# Nanobody contacts with a helix-and-loop surface of SdhE

The site on SdhE, an FAD assembly factor from Alphaproteobacteria, poses a mixed chemical problem. Aliphatic and aromatic side chains lie among charged residues and exposed loop backbone, so a binder has to cover nonpolar surface while leaving the polar groups with partners or with access to water. The binder here is a nanobody (VHH).

Target sequence: MAEPAHLSPRLARAKFRAWHRGTREADYMFGCYFDTFHTAWDEAALAWFEALLEEEDVDVLAWALGTAEPPVRLQGGQMDALRKFDYVSI

Starting nanobody: QVQLVESGGGVVQPGRSLRLSCAASGFTYKPLYSGWYRQAPGKQRELVASISFLSGDTNYADSVKGRFTISRDNSKNTMYLQMNSLKPEDTAVYYCAKTFLTAGSSKETYWGQGTQVTVSS

Structure prediction before any mutation:
Amino acid sequence: MAEPAHLSPRLARAKFRAWHRGTREADYMFGCYFDTFHTAWDEAALAWFEALLEEEDVDVLAWALGTAEPPVRLQGGQMDALRKFDYVSI
Amino acid sequence: QVQLVESGGGVVQPGRSLRLSCAASGFTYKPLYSGWYRQAPGKQRELVASISFLSGDTNYADSVKGRFTISRDNSKNTMYLQMNSLKPEDTAVYYCAKTFLTAGSSKETYWGQGTQVTVSS
């Protein structure tokens, strides 16, 4: 099976931002999440992820690790999936 | 109720090996990192080894590099410390710990009760 040919410019930017957070923990969380799920995203799912990328990494890590509640606007099935960490493959 | 329980300590001769285990229960959240610390009589508690939850990166005190190995089995909520080539200076109470990232960038560490390791002839 061939690798994906390329990403749209918007998806390519999101991928770059996801993998360049500046810490290994954030890179792996955002980056592996993107790599695992982006092929199934509709517009709302991509917009959600883009909104997540705008948050402070320490806040997103606390939400995902389960030690703080995310804001209501980010709650839902995608946040639930982020919290599973089953997409982190190292 | 959260709990960390160490086991595997004991009295051994220099040059021998021990394997410590840390069983975790009651935690509904994932840690930022987990680790082993030790405290010898009259000394401060020091980090021996740690492992990052997300990256799997390990870190070791210089005094144990090449001799000790930290590992984990996330399916069993268990963390291990393999201690090879033990020396008298490794004599200490060994504690497992888990550190969690809390709101506002604060961290909280939970400790086990400790297990004694004594290396002497």

Numbering runs sequentially along each chain and follows no antibody scheme. Nothing here is measured: all structures and outcomes come from a structure prediction model.

In the starting complex, the nanobody's CDR1 lies against target residues L65, G66, T67, R83 and F85. CDR2 meets target R24, E25, Y28, L65 and F85, and CDR3 meets target L61, A62 and T67. Each trial mutates the reference, meaning the best design so far, and is compared with it. All mutations are in the binder.

## CDR1 and CDR3 around target L65 to T67

Trial 1 makes F100→V in CDR3, and the modelled interface deteriorates. F100 rests against target T67 in the reference, whereas the valine variant cannot be placed on the target with confidence. A short, branched side chain may fail to reach the surface that the ring covers, but there are no reliable new contacts to confirm this.

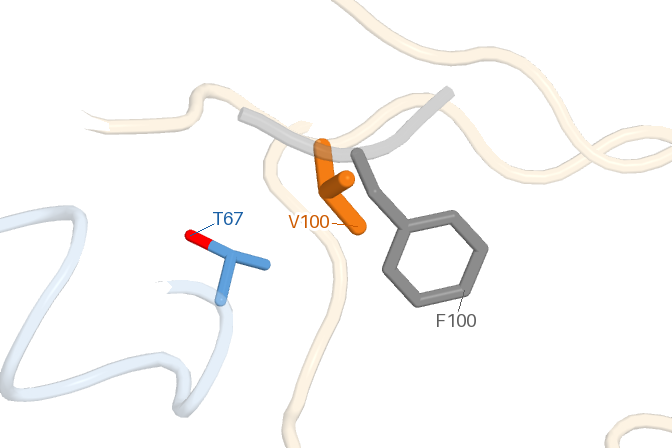
F100→V beside target T67, with the old side chain in gray, the new one in orange and target residues in blue. Dashes in these pictures mark polar contacts in a single prediction; a bond that most other predictions lack is treated as absent in the text.

Trial 2, P31→I in CDR1, gives a poorer predicted binder. P31 only grazes target L65, and the model finds no dependable binding arrangement for the mutant. Since proline offers so little direct contact, its value may lie in restricting the backbone of CDR1.

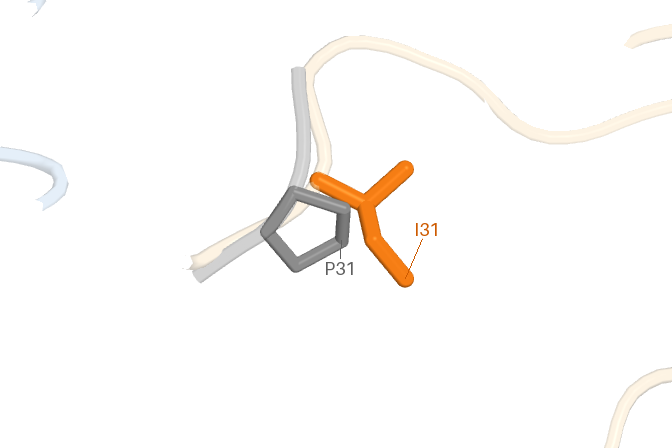
P31→I, with no target residue near enough to be drawn.

With Y29→A in trial 3, the modelled interface improves, and this design becomes the reference. Alanine lies against target G66 and T67, just as tyrosine does, so the contacts alone do not explain the gain. One possibility is that a methyl group fits more easily than a large ring against a loop that presents mostly backbone at G66.

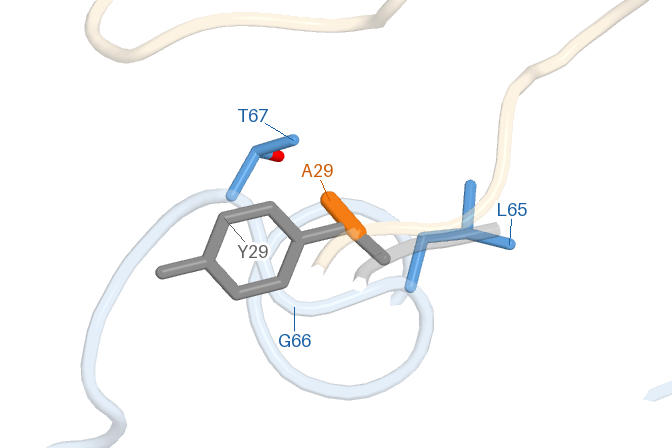
Y29→A with target L65, G66 and T67.

## CDR2 and CDR1 around target F85

Trial 4 introduces S55→P in CDR2, and the design is far more likely to bind, by the model. S55 sits against target Y28, whereas P55 sits against target V88, and its neighbours shift too. Binder L54 leaves target F85 and takes up Y28, binder F53 gains target E25 and L61, and binder S52 loses its hydrogen bond to target E25.

Proline's nonpolar ring suits a valine partner, and its constrained backbone probably favors a loop arrangement that seats F53 more fully. That packing appears to outweigh the lost hydrogen bond. The mutation is carried forward.

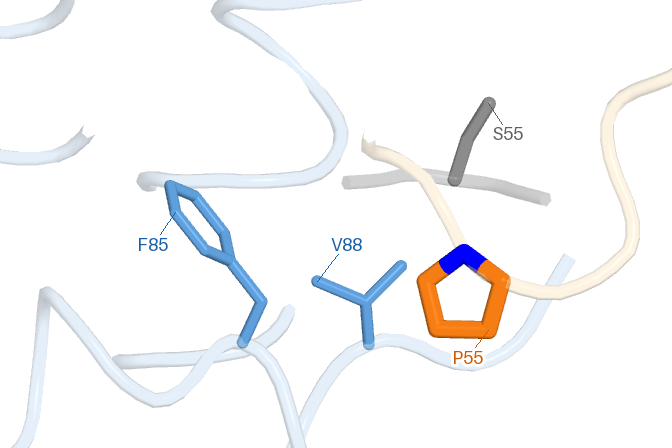
S55→P with target F85 and V88, the old binder superimposed on the new pose.

In trial 5, F53→L/F100→Y yields a poorer predicted binder. L53 keeps target E25, L65 and F85 but no longer reaches L61, while Y100 still lies on target T67. New contacts form between binder F27 and target T67 and between binder L54 and target R24. The shorter reach of leucine is a plausible cause, although the added hydroxyl at position 100 could also contribute.

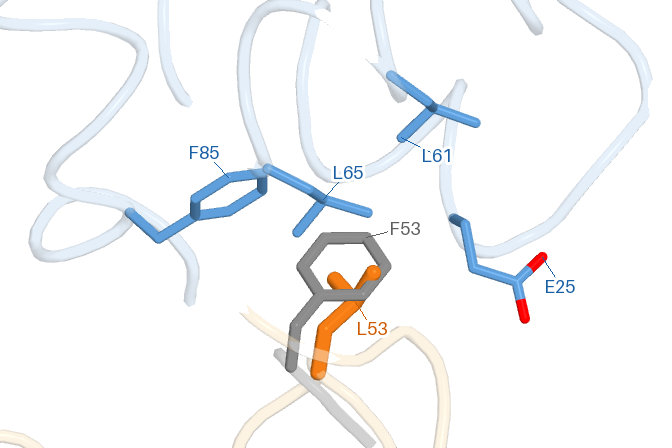
F53→L among target E25, L61, L65 and F85.

Trial 6 tests K30→G, which leaves the design less likely to bind, by the model. The main-chain hydrogen bond with target L65 survives, as it needs no side chain. Lysine's packing against target L65 and F85 disappears, along with its hydrogen bond to the backbone of target R83. Binder A29 also loses target T67, while binder L32 gains target L65. Lysine seems to do two jobs here, covering nonpolar surface with its methylene groups and donating a hydrogen bond from its tip.

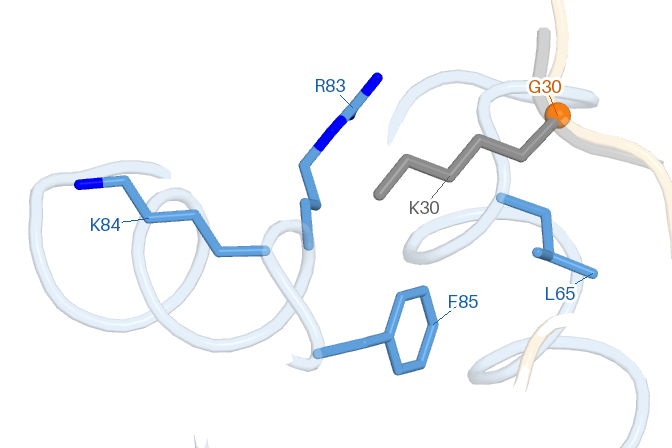
K30→G with target L65, R83, K84 and F85.

## CDR3 and CDR2 along the helix bearing target L61

Trial 7 combines L101→I/S105→G and produces a better predicted binder, so both mutations enter the reference. I101 retains the contact with target L61 and the hydrogen bond from its own backbone to target T67, but exchanges target A62 for V58. Position 105, which rests on V58 as serine, hardly meets it as glycine. Isoleucine may give V58 a more suitable nonpolar partner as the serine withdraws, but the trial does not separate the two effects.

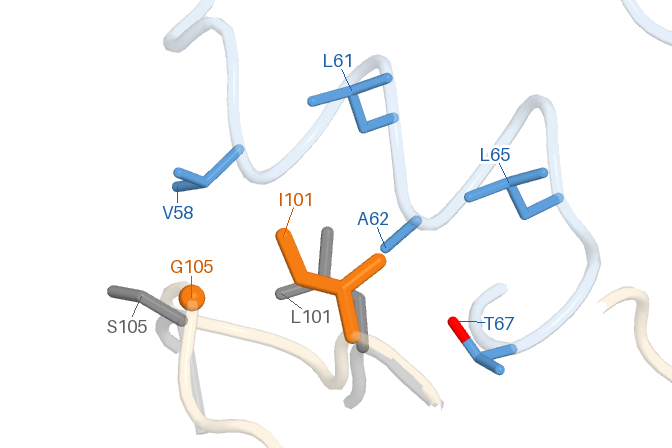
L101→I/S105→G with target V58, L61, A62, L65 and T67.

After F100→W in trial 8, the modelled interface deteriorates. Despite its size, tryptophan only brushes target T67, where phenylalanine makes a steady contact. Binder I101 gains target A62, which does not compensate. Together with the valine result, this suggests that position 100 depends on a particular fit that neither the smaller nor the larger side chain reproduces.

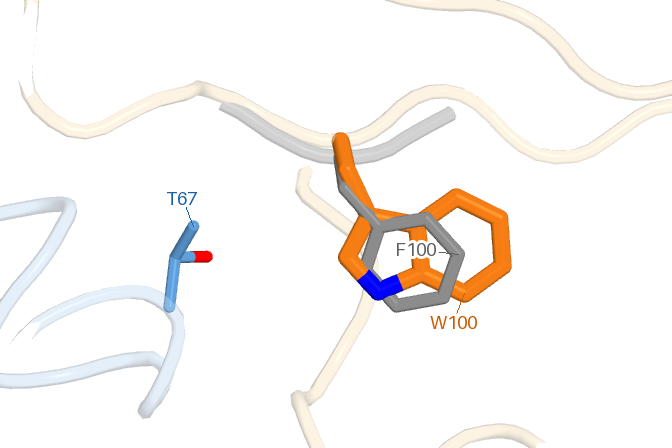
F100→W next to target T67.

Trial 9, P55→S/G105→S, gives a far poorer predicted binder. S55 lies against target R24 in place of V88, and S105 returns to target V58. Binder F53 loses target E25 and L61, binder L54 moves from target Y28 to E25 and F85, and binder D57 adds packing against target R24. This largely reverses the rearrangement of trial 4, which points to the loss of proline as a major cause without excluding a cost at position 105.

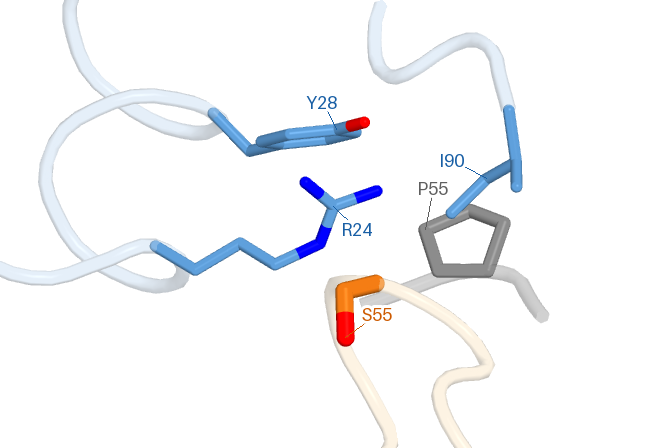
P55→S with target R24, Y28 and I90, the old binder superimposed on the new pose.

A103→G in trial 10 leaves the modelled interface essentially unchanged, and the reference keeps alanine. Neither residue holds a consistent contact with the target, although binder I101 picks up target A62 in the mutant. The methyl group at position 103 appears to matter little.

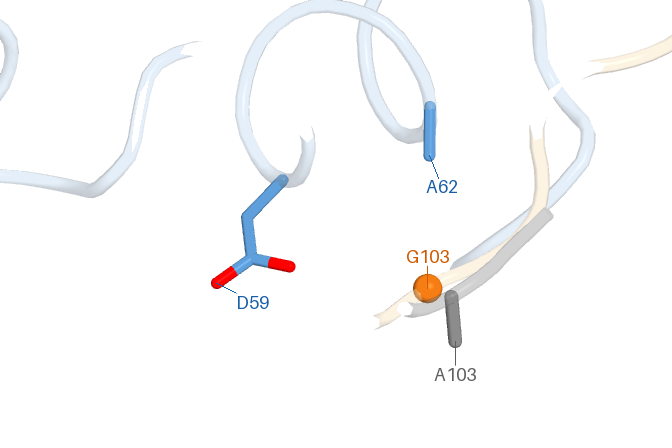
A103→G with target D59 and A62.

Trial 11 makes T102→L, and the design is more likely to bind, by the model. Threonine only skims target A62 and T67, whereas leucine settles against T67. The longer nonpolar side chain can plausibly cover the methyl group of that target threonine, turning a marginal contact into a useful one. L102 is carried forward.

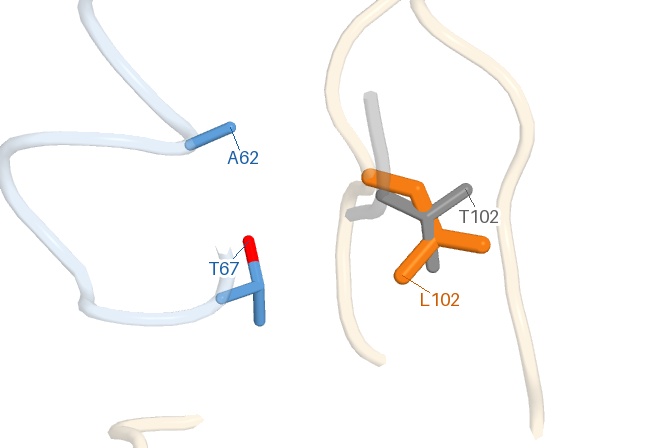
T102→L beside target A62 and T67.

In trial 12, G105→K makes the nanobody a poorer predicted binder. Lysine makes contact with target V58, which glycine scarcely reaches, so an added contact is not necessarily a benefit. The side chain may crowd the loop, or the loop may need a backbone conformation that glycine adopts more readily.

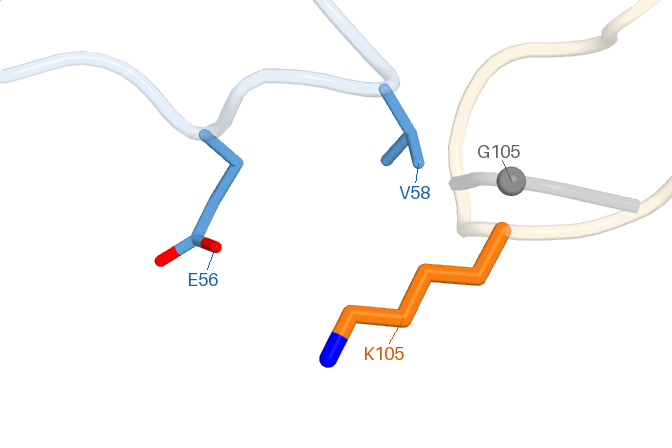
G105→K with target E56 and V58.

Trial 13 changes the adjacent residue, G104→S, and the modelled interface deteriorates. The backbone of G104 forms a hydrogen bond to target D59, while S104 has no lasting contact with the target. Binder L102 also comes away from target T67. Losses at two positions suggest that serine alters the shape of this part of CDR3.

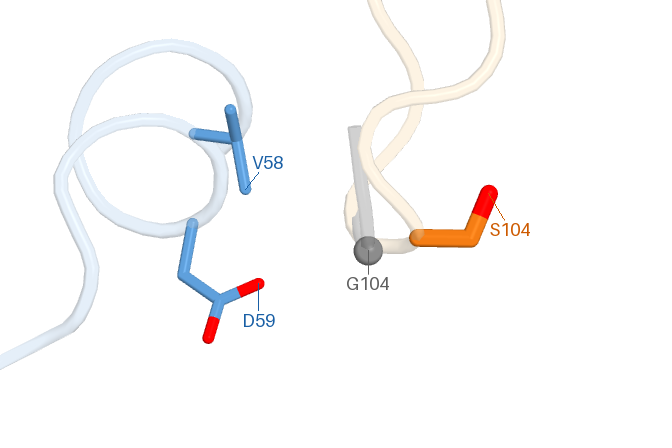
G104→S with target V58 and D59.

## The rim of the interface, from target Y28 to V58 and T67

With P55→F/T102 in place of P55 and L102, that is P55→F/L102→T, the design of trial 14 is far less likely to bind, by the model. F55 leaves target V88 and spreads over R24, E25, Y28 and I90. As with serine at this position, binder F53 loses target E25 and L61, and binder L54 shifts from target Y28 to E25 and F85. T102 makes only glancing contact with target V58, A62 and T67.

Both mutations remove an earlier gain, so both may contribute. The similar CDR2 shift with a small polar residue and a large aromatic one suggests that proline acts mainly through backbone geometry.

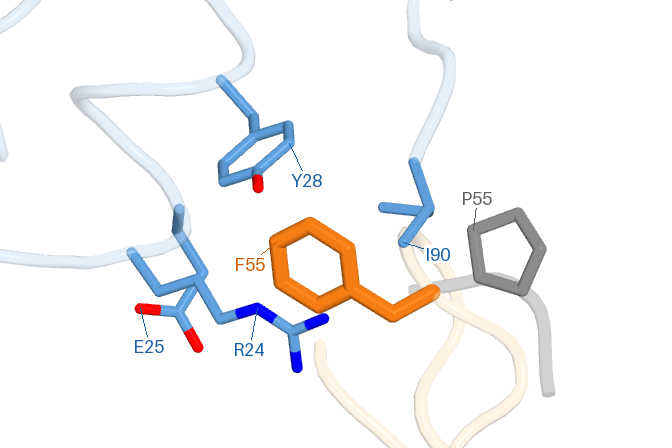
P55→F with target R24, E25, Y28 and I90, the old binder superimposed on the new pose.

Trial 15 pairs K30→R/G105→M, and the modelled interface deteriorates sharply. Arginine preserves lysine's packing against target L65 and F85 and the hydrogen bonds to the backbone of L65 and R83, while methionine adds contact with target V58. These contacts do not account for so large a loss. Replacing G105 is already unfavorable in trial 12, but the bulkier head of arginine may carry a cost of its own.

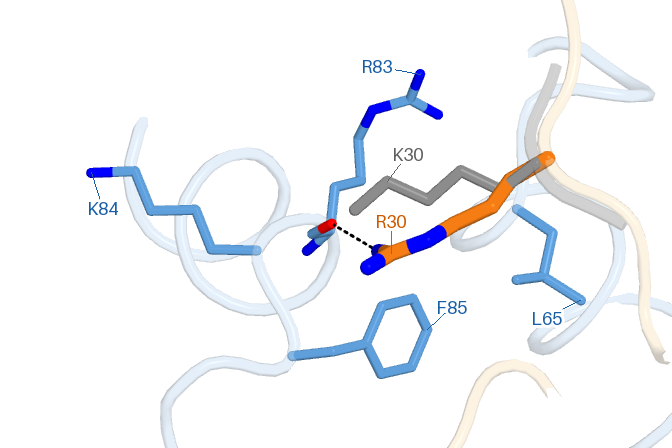
K30→R with target L65, R83, K84 and F85.

Trial 16, A29→L/F100→E, results in a much poorer predicted binder. L29 keeps target T67 but loses G66, and E100 gives up T67 without finding a stable partner. Binder K30 loses its hydrogen bonds to target L65 and R83, and binder L102 loses target T67, although binder I101 gains target A62. Extra bulk at position 29 may displace CDR1, and a carboxylate is an unlikely substitute for a nonpolar ring, but neither effect is isolated.

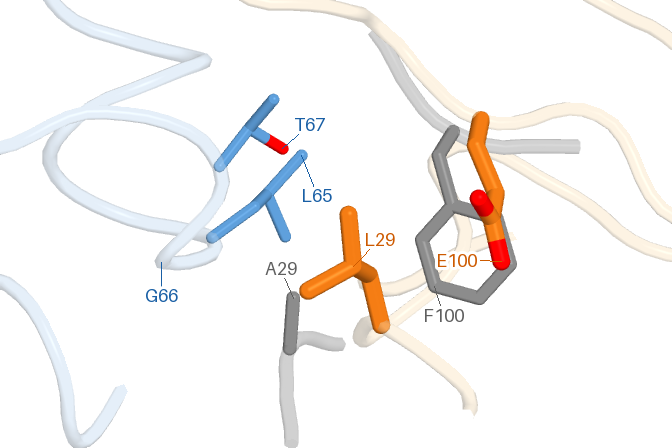
A29→L/F100→E with target L65, G66 and T67.

L54→P in trial 17 makes the design less likely to bind, by the model. Leucine lies against target Y28 and V88, whereas P54 meets target E25 and F85. Binder P55 moves from target V88 to R24, and binder F53 again loses target E25 and L61, while binder L32 gains target E25 and L65. A second proline apparently disturbs the arrangement that the first supports, besides removing leucine's nonpolar reach.

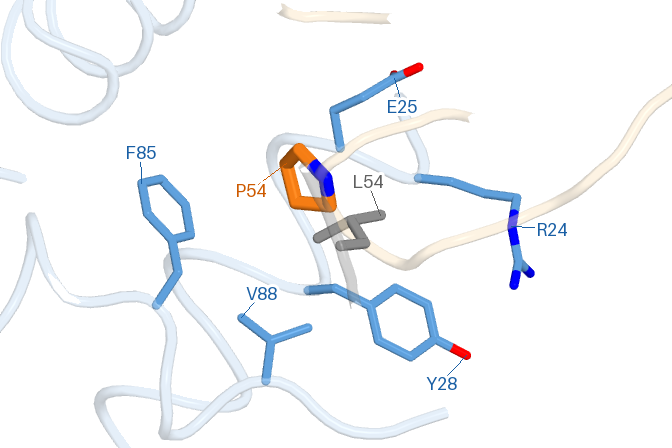
L54→P with target R24, E25, Y28, F85 and V88.

Trial 18 introduces G105→W, and the modelled interface deteriorates. Where glycine only grazes target V58, tryptophan covers the target's D57, V58 and L61. However, binder G104 loses its hydrogen bond to target D59, and binder L102 loses target T67. The indole seems to win its contacts by pulling neighbouring CDR3 residues out of position.

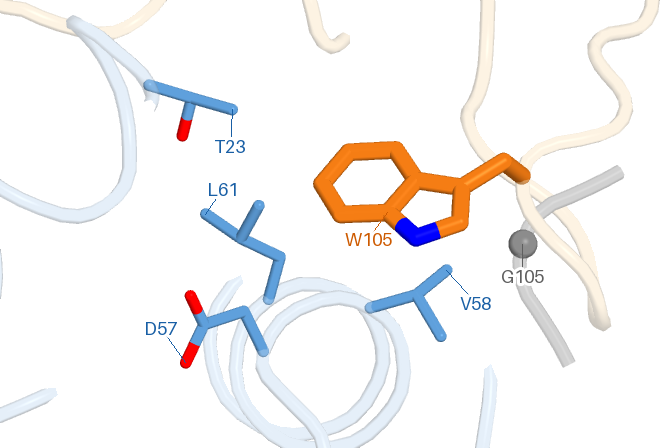
G105→W with target T23, D57, V58 and L61.

## The interface as a whole

The best design is the reference established in trial 11. It carries Y29→A/S55→P/L101→I/T102→L/S105→G and is a far better predicted binder than the starting nanobody, with a confidently modelled interface.

Final sequence: QVQLVESGGGVVQPGRSLRLSCAASGFTAKPLYSGWYRQAPGKQRELVASISFLPGDTNYADSVKGRFTISRDNSKNTMYLQMNSLKPEDTAVYYCAKTFILAGGSKETYWGQGTQVTVSS

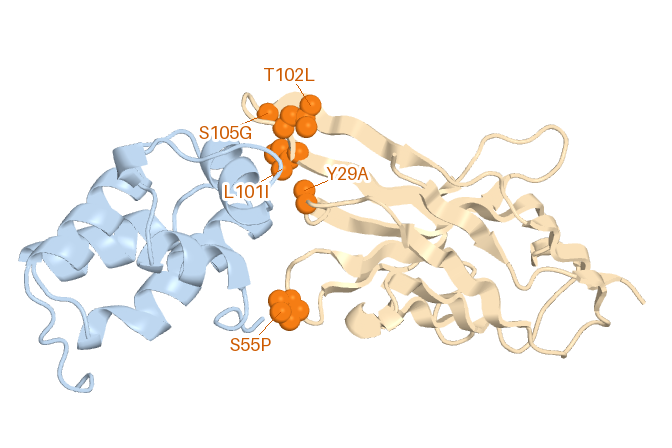
The whole final complex, with the target in pale blue, the binder in pale orange and the side chains that differ from the start as orange spheres.

In CDR2, the predictions favor phenylalanine at position 53, reaching target E25, L61, L65 and F85, followed by leucine at 54 against target Y28 and V88 and proline at 55 against V88. That proline gives the largest gain from a single mutation, probably by positioning its neighbours. Binder D57 forms a salt bridge with target R24 and touches I90, although no trial tests it.

In CDR1, they favor a small residue at 29 against target G66 and T67, and proline at 31. Between them, lysine at 30 supplies both packing against target L65 and F85 and a hydrogen bond to the backbone of target R83.

In CDR3, they favor a nonpolar run of F100, I101 and L102 over target V58, L61 and T67, with the caveat that I101 is introduced only alongside G105. Position 103 accepts alanine or glycine. Glycine is preferred at 104, whose backbone bonds to target D59, and at 105.

By the model, the changes to avoid are valine or tryptophan at 100, removal of the side chain at 30, proline at 54, and replacement of the prolines at 31 and 55 or the glycines at 104 and 105. Large side chains at 55 and 105 touch more of the target, yet the designs that carry them are poorer predicted binders. Added nonpolar contact appears to help on this surface only when the loops keep their existing packing and backbone hydrogen bonds.